This site on the SpoIIAA-like protein from Bacteroidota posed a problem of mixed chemistry. Leucine, phenylalanine and histidine side chains lay among acidic and basic residues and exposed backbone, so a binder had to cover nonpolar surface while satisfying the polar groups beside it. Every structure and binding outcome described here is a computational prediction, not a measurement.

Target sequence: MPNITESYWLSEQQLLVTHISGDITRAEVEYWEDSLHQALAEIPDDTSFKIFINLYGFKATDLDAHKRFRTIVPATLATYGWKVGYVDLFAEEAKGLEIRYTRGIRCTGAAHVHQDDTKIDRYEAEFSSPRERFFTDPETARKWIEGLAM

Starting design, a 68-residue minibinder: MKKKKMSKKKKALLLKLIAKMKKKGKYAEAVDIVIRFIEGGNKTDKDADDLLDFLSKYYGVDPKLAEQ

Structure prediction before any mutation:
């Protein structure tokens, strides 16, 4: 089963879809980060977007890859005006996060997916909001984020 | 100076943690992380303590599971 590291800008839905799955090395995490930045670069200036972050099947190969991965979404979305609900889990890293609006672009909602229901149940209970949800099922998550008003 | 290898005590603690998480049928991602940590070799007690803090903080794994 092949690893997945891909990101797409769906302009008609104002939806950024990012997908990382499989046995992912640190290098593949970095490759995925590049794909995410490339998709974000396609967003026109002064545009709002929603993001679908699909980690279904993601298994980093070691702790170093996990640690590299965990900083990417929070750091990236902060540059588009979005503070993830779980930001306080990186108290030291959070001190360095600068909220800004790169090219006037704003993230307005997020859906996160991962297969581990223990993790997802905790994150949904502790860190969700009306505009940010955590799911174990990619289809349910996609439907929710597509229906979320801008 | 050479890095100290993880002690038998610390390794046994991590193996017990795996067993407890599996018995609960929960923490699937954390189980994978600990298994791969042990299999990776060249770990110290400091590395194991950092792992336990990581699991507690990001995955909600109670340290007392390893203590019984």
């Amino acid at each position: 089963m092949p690893n997945i590291t891909e990101s797409y800008w769906l302009s008609e839905q104002q939806l950024l879809v990012t997908h990382i799955s499989g046995d992912i090395t640190r290098a593949e995490v970095e490759y995925w980060e590049d794909s995410l930045h490339q998709a974000l670069a396609e967003i026109p200036d002064d545009t709002s977007f929603k993001i679908f972050i699909n980690l279904y099947g993601f298994k980093a190969t070691d702790l170093d890859a996990h640690k590299r991965f965990r900083t990417i979404v929070p750091a990236t979305l902060a540059t588009y005006g979005w503070k993830v609900g779980y930001v306080d889990l990186f108290a030291e890293e959070a001190k360095g996060l600068e909220i800004r609006y790169t090219r006037g672009i704003r993230c307005t909602g997020a859906a996160h997916v991962h297969q581990d229901d223990t993790k997802i149940d905790r994150y949904e209970a502790e860190f969700s909001s009306p505009r940010e949800r955590f799911f174990t099922d990619p289809e349910t998550a996609r439907k929710w984020i597509e229906g979320l008003a801008m | 100076m050479k890095k100290k290898k993880m002690s038998k005590k610390k390794k046994a603690l991590l193996l017990k943690l795996i067993a407890k998480m599996k018995k609960k049928g929960k923490y699937a991602e954390a189980v994978d992380i600990v298994i791969r940590f042990i299999e990776g070799g060249n770990k110290t007690d400091k590395d194991a303590d950092d792992l336990l803090d990581f699991l507690s903080k990001y995955y909600g794994v109670d340290p007392k599971l390893a203590e019984q």

Mutations always refer to the binder. Each mutant was made from, and compared with, the baseline, meaning the best design up to that point.

## Mutant 1

I'd call Y27K/E29H a loser for predicted binding. In the binder's loop, Y27 had rested against target T118, while E29, in helix 2, had hydrogen-bonded to target H114 and formed a salt bridge with target K119. The mutant could not be placed reliably, so its contacts were unknown. Losing an acid and adding a lysine near K119 may have spoiled the charge match.

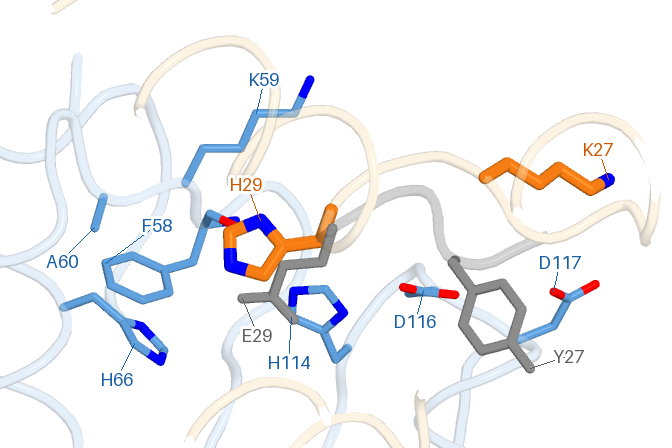
Y27K/E29H near target H66, H114 and D116, with old side chains in gray, new ones in orange and target residues in blue. Only one of the repeated predictions is pictured each time, with dashes for its possible hydrogen bonds; the text follows the consensus of the predictions, so the two can differ.

## Mutant 2

The way I see it, F54Y/Y58F was a gain for modelled binding. In helix 3, binder Y54 kept the phenylalanine's packing against target L63, K67 and R70 and added a hydrogen bond to target H66. Binder F58 gave up a hydrogen bond to the backbone of target L89 but still lay against R70, L89 and F90. Binder Y59 also came to pack against H66. A hydroxyl may have been more useful at 54 than at 58, though neither mutation was tested alone. Both entered the baseline.

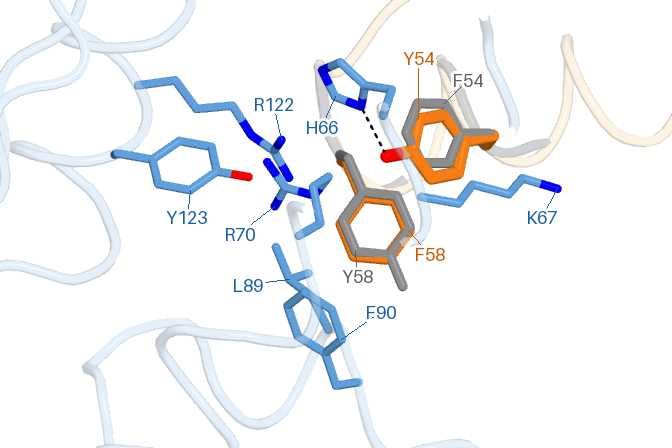
F54Y/Y58F among target H66, K67, R70, L89 and F90.

## Mutant 3

With A28I/E29K, predicted affinity fell sharply. Binder A28 had sat against target D116, bonding to it through its backbone, and binder E29 had engaged target H66, H114 and K119. No dependable complex emerged. Isoleucine may have crowded D116, and lysine would have replaced attraction to K119 with repulsion.

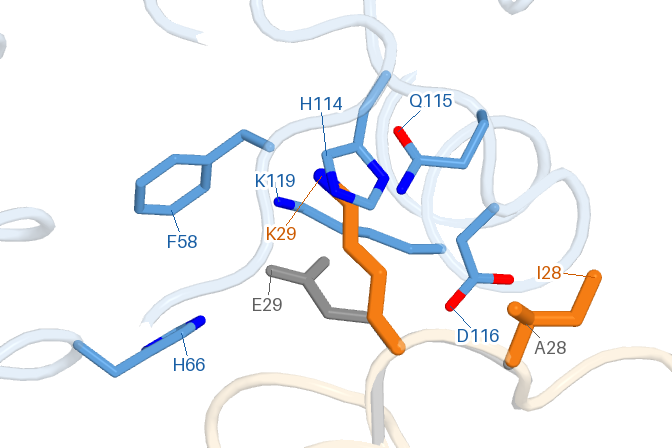
A28I/E29K laid onto the earlier design's pose, near target H114, D116 and K119.

## Mutant 4

Y27F/R36H made computed binding weaker. Binder F27 preserved both the packing and the backbone hydrogen bond with target T118. In helix 2, binder H36 still reached the backbone of target A60 and touched T61, but lost arginine's salt bridge with target D23 and its packing on K59. The shorter, largely neutral histidine seemed the likelier cause.

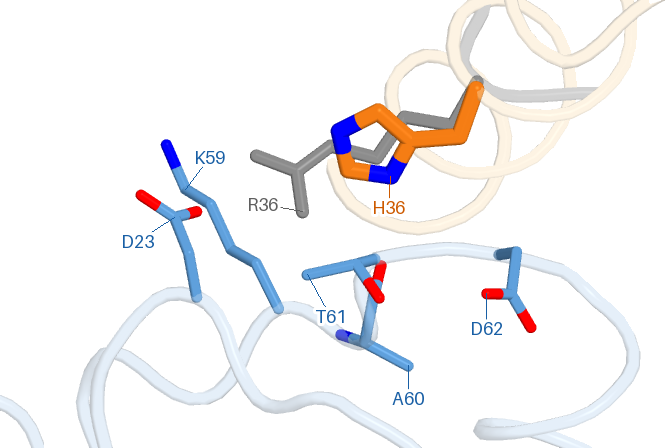
R36H beside target D23, K59, A60 and T61.

## Mutant 5

Where L51E/Y59A was made, expected affinity slipped. In helix 3, binder L51 had covered target L63, and binder Y59 had packed against target H66 and K119 and hydrogen-bonded to H66. The mutant's placement was uncertain, but a charge facing leucine and the removal of a ring could each have cost nonpolar contact.

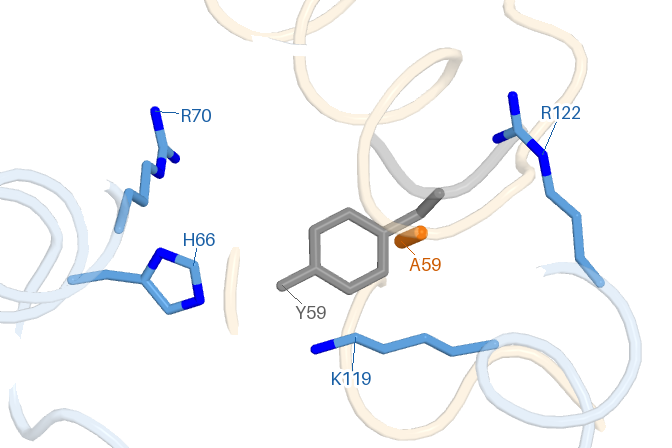
Y59A near target H66, R70, K119 and R122.

## Mutant 6

I'd call A28V/D32H a heavy loser for predicted binding. Binder A28 had fitted against target D116, and binder D32, also in helix 2, against target K59. The new binding geometry was unresolved. Branched valine may have suited the helix or the available space poorly, while histidine removed a negative charge beside a lysine.

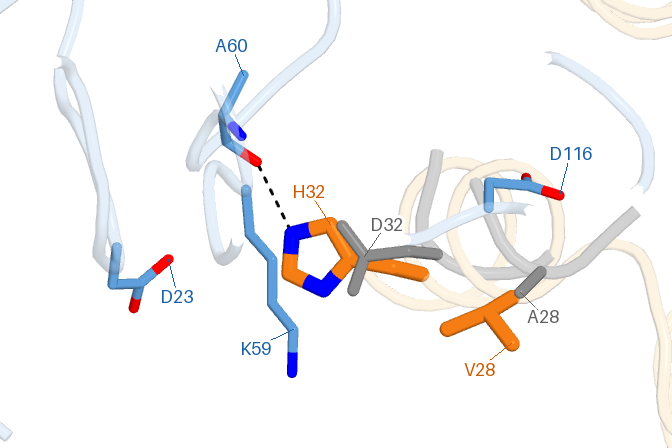
A28V/D32H near target D23, K59, A60 and D116.

## Mutant 7

The way I see it, Y27F/F37Y was a loss for modelled binding. Binder F27 again held target T118, and binder Y37, in helix 2, packed against target L63, which the phenylalanine had only grazed. These contacts did not explain the decline.

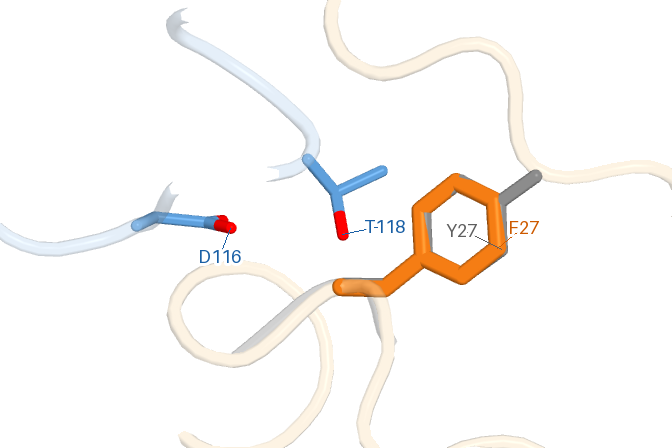
Y27F beside target D116 and T118.

## Mutant 8

With A28V/L51E, computed affinity fell steeply. There was no trustworthy pose to show what became of binder A28's contact with target D116 or binder L51's with target L63. Both mutations had already lost with other partners, which cast suspicion on extra bulk at 28 and charge at 51 without separating them.

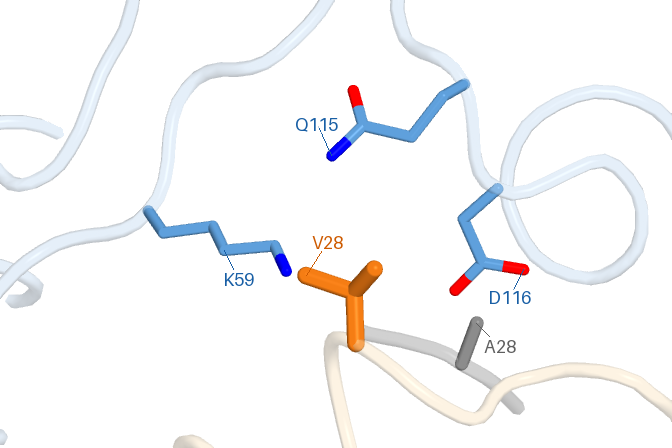
A28V laid onto the earlier design's pose, near target K59, Q115 and D116.

## Mutant 9

K57R/Y59F made predicted binding much stronger. In helix 3, binder R57 kept the hydrogen bond to the backbone of target L89 and gained a salt bridge with target E93, although lysine's packing on L89 and the backbone bond to target R122 disappeared. Binder F59 stayed against target H66 and K119 without tyrosine's hydrogen bond to H66. Arginine's reach may have helped, as may shedding a hydroxyl that was costly to bury. The pair joined the baseline.

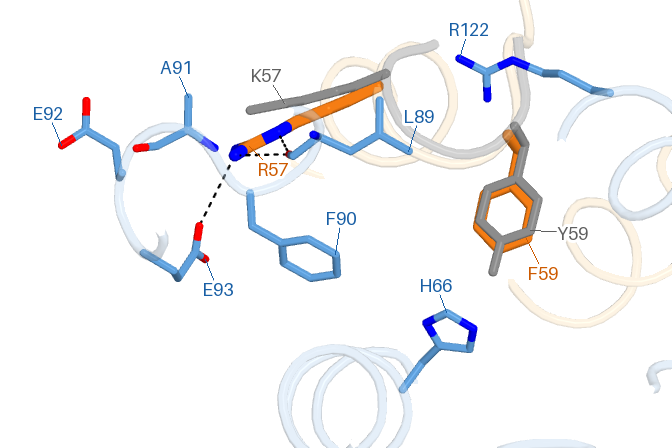
K57R/Y59F with target H66, L89, E93 and R122.

## Mutant 10

Where Y27R/I33V was made, modelled affinity dropped a long way. Binder R27 lost both of tyrosine's contacts with target T118 and only brushed D116. In helix 2, binder V33 still packed against target H66, but the neighboring salt bridge from binder D32 to target K59 broke. Releasing the loop may have shifted the wider interface.

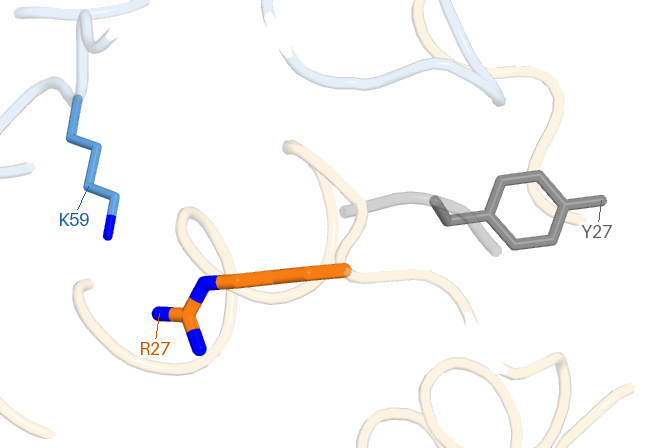
Y27R, with the old binder laid onto the new pose and target K59 drawn.

## Mutant 11

I'd call R36E/F59L a major loser for expected binding. Binder E36 lost the links to target D23 and the A60 backbone and brought its negative charge close to target D62. Binder L59 only skimmed target H66 and K119, where the ring had packed, and binder F58 lost its backbone bond to target R122. Repulsion and looser packing probably both contributed.

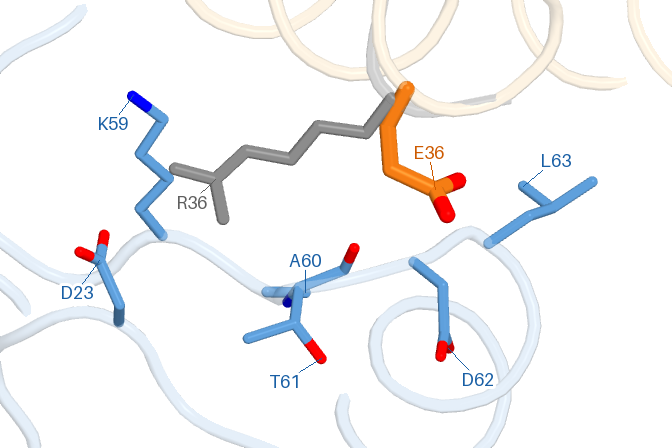
R36E near target D23, A60, T61 and D62.

## Mutant 12

The way I see it, R36H/R57I was a loss for predicted binding. Binder H36 hydrogen-bonded to the backbone of target A60 and T61 but no longer paired with D23. Binder I57 packed against target L89 and regained the backbone bond to R122, while losing arginine's bonds to E93 and the L89 backbone. The new contacts apparently did not make up for the lost salt bridges.

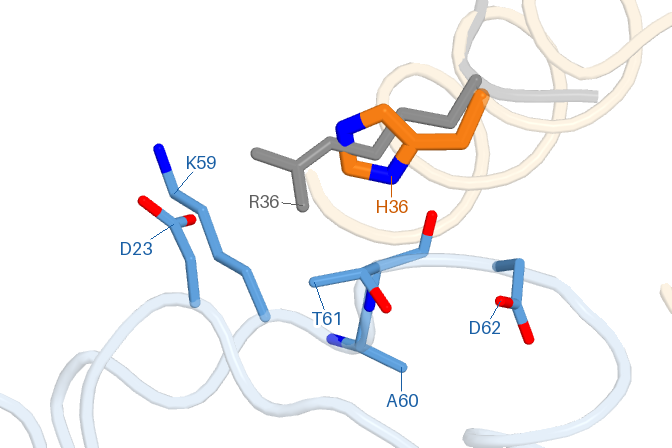
R36H among target D23, A60, T61 and D62.

## Mutant 13

With D32E/R36W, computed affinity fell markedly. Binder D32 had formed a salt bridge with target K59, whereas the longer E32 found no lasting partner despite its identical charge. Binder W36 spread across target K59, A60, T61 and D62 but lost the bonds to D23 and the A60 backbone. This polar patch seemed to favor well-placed charges over bulk.

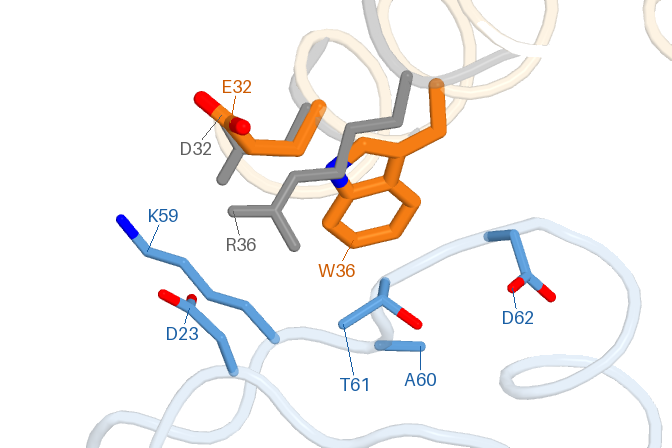
D32E/R36W against target D23, K59, A60, T61 and D62.

## Mutant 14

E29D/F58L made modelled binding weaker. Binder D29 kept the salt bridge with target K119 but lost the hydrogen bond to H66. Binder L58 still touched target R70 and F90 but no longer L89. Each kept its general chemistry and lost one partner, suggesting that reach mattered.

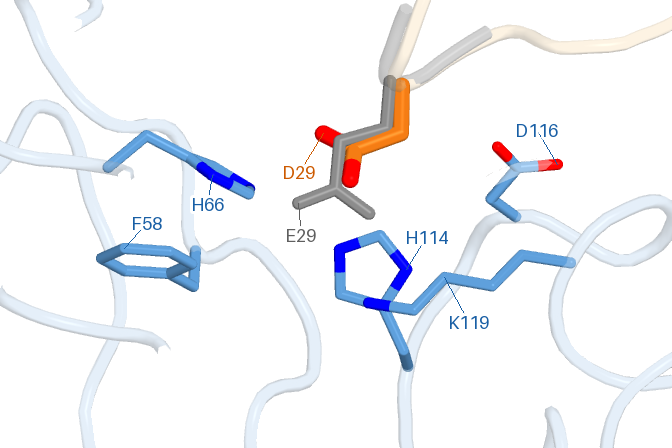
E29D among target H66, H114, D116 and K119.

## Mutant 15

Where A28R/R36N was made, predicted affinity dropped sharply. Binder R28 made only glancing contact with target D116 and D117, little more than alanine had in this baseline, and formed no salt bridge. Binder N36 bonded to the backbone of target T61 instead of A60 and lost D23, as every replacement of this arginine had.

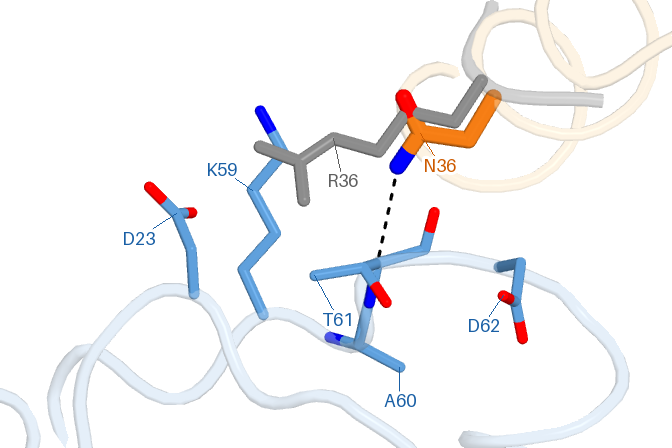
R36N beside target D23, A60 and T61.

## Mutant 16

I'd call Y27Q/E29G a clear and substantial loser for computed binding. It removed the binder's ring on target T118 and the carboxylate serving target H66 and K119, and the resulting pose was too uncertain to interpret. Glycine may also have loosened helix 2.

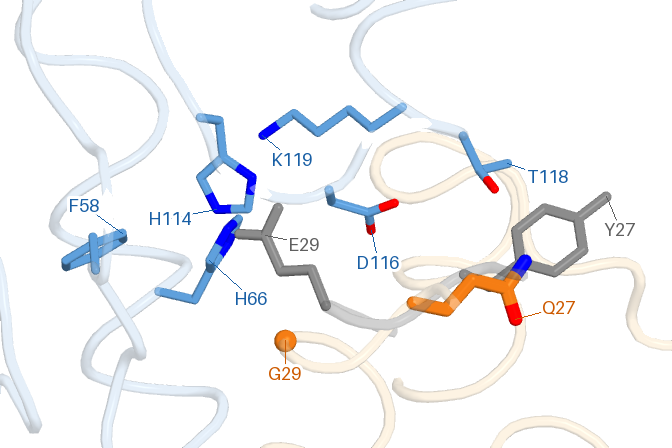
Y27Q/E29G near target H66, H114, D116, T118 and K119.

## Mutant 17

The way I see it, I33L/D50E was a gain for predicted binding. Binder L33 packed against target H66, as isoleucine had. In helix 3, binder E50 lightly touched target K67, where aspartate had made no persistent contact. Binder Y54 also gained a hydrogen bond to the H66 backbone. Both new residues generally suit helices better and may have improved the seating around H66. They were carried into the baseline.

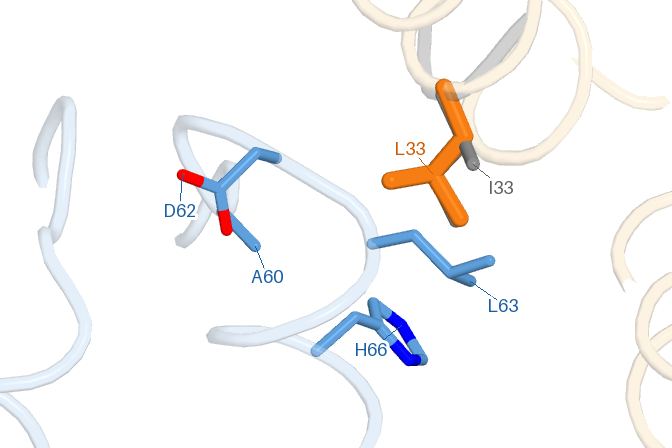
I33L near target A60, D62, L63 and H66.

## Mutant 18

With L51Q/R57Y, expected affinity fell steeply. Binder L51 had covered target L63. In this baseline, binder R57 had packed against target F90 and bonded to R122 through its backbone, with no E93 salt bridge. The mutant had no reliable placement. A polar group facing L63 or a rigid ring near F90 could have been responsible.

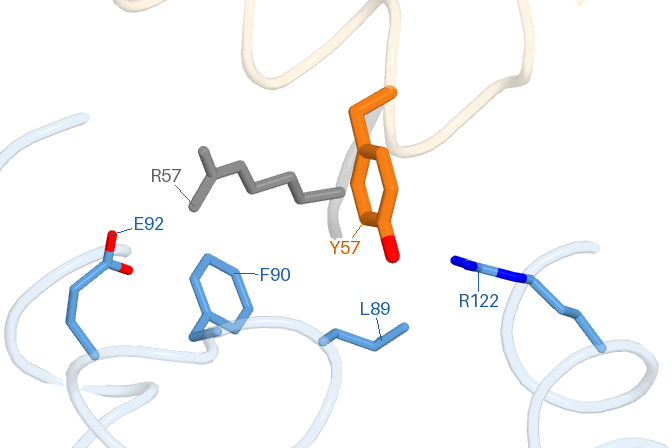
R57Y laid onto the earlier design's pose, near target L89, F90, E92 and R122.

## What the target wanted

The best design was mutant 17, carrying I33L/D50E/F54Y/K57R/Y58F/Y59F. It was predicted to bind far better than the start, with a confidently modelled interface.

Final sequence: MKKKKMSKKKKALLLKLIAKMKKKGKYAEAVDLVIRFIEGGNKTDKDADELLDYLSRFFGVDPKLAEQ

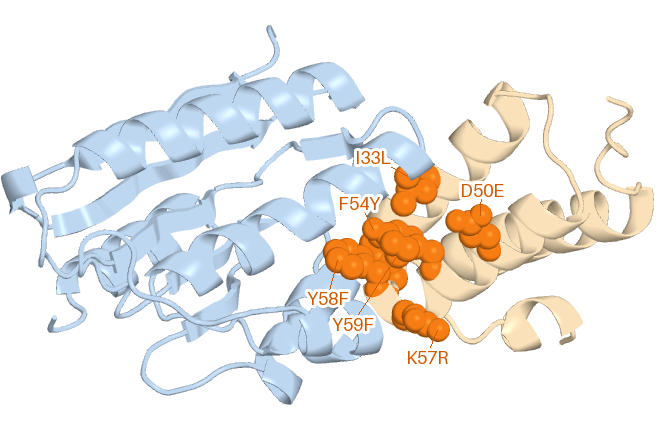
The final complex, with the target in pale blue, the binder in pale orange and side chains that differ from the start as orange spheres.

The predictions favored an aromatic cluster on binder helix 3: Y54 spanning target L63, H66, K67, R70 and F90 while hydrogen-bonding to H66, and F58 and F59 covering H66 and K119. Binder L33 and L51 added nonpolar contact with target H66 and L63, respectively. Arginine was favored at binder position 57, although its partners varied between models.

Around this cluster, the predictions favored charges of particular lengths: binder E29 for target H66 and K119, binder D32 for target K59, and binder R36 for target D23 and the A60 backbone. Binder Y27 against target T118 and a small A28 beside target D116 completed the interface.

Because mutations came in pairs, the individual preferences remain inferences. On the binder, the predictions argued against replacing R36 or Y27, removing or shortening the acid at 29, enlarging 28 or 32, making 51 polar, and giving up the rings at 58 and 59.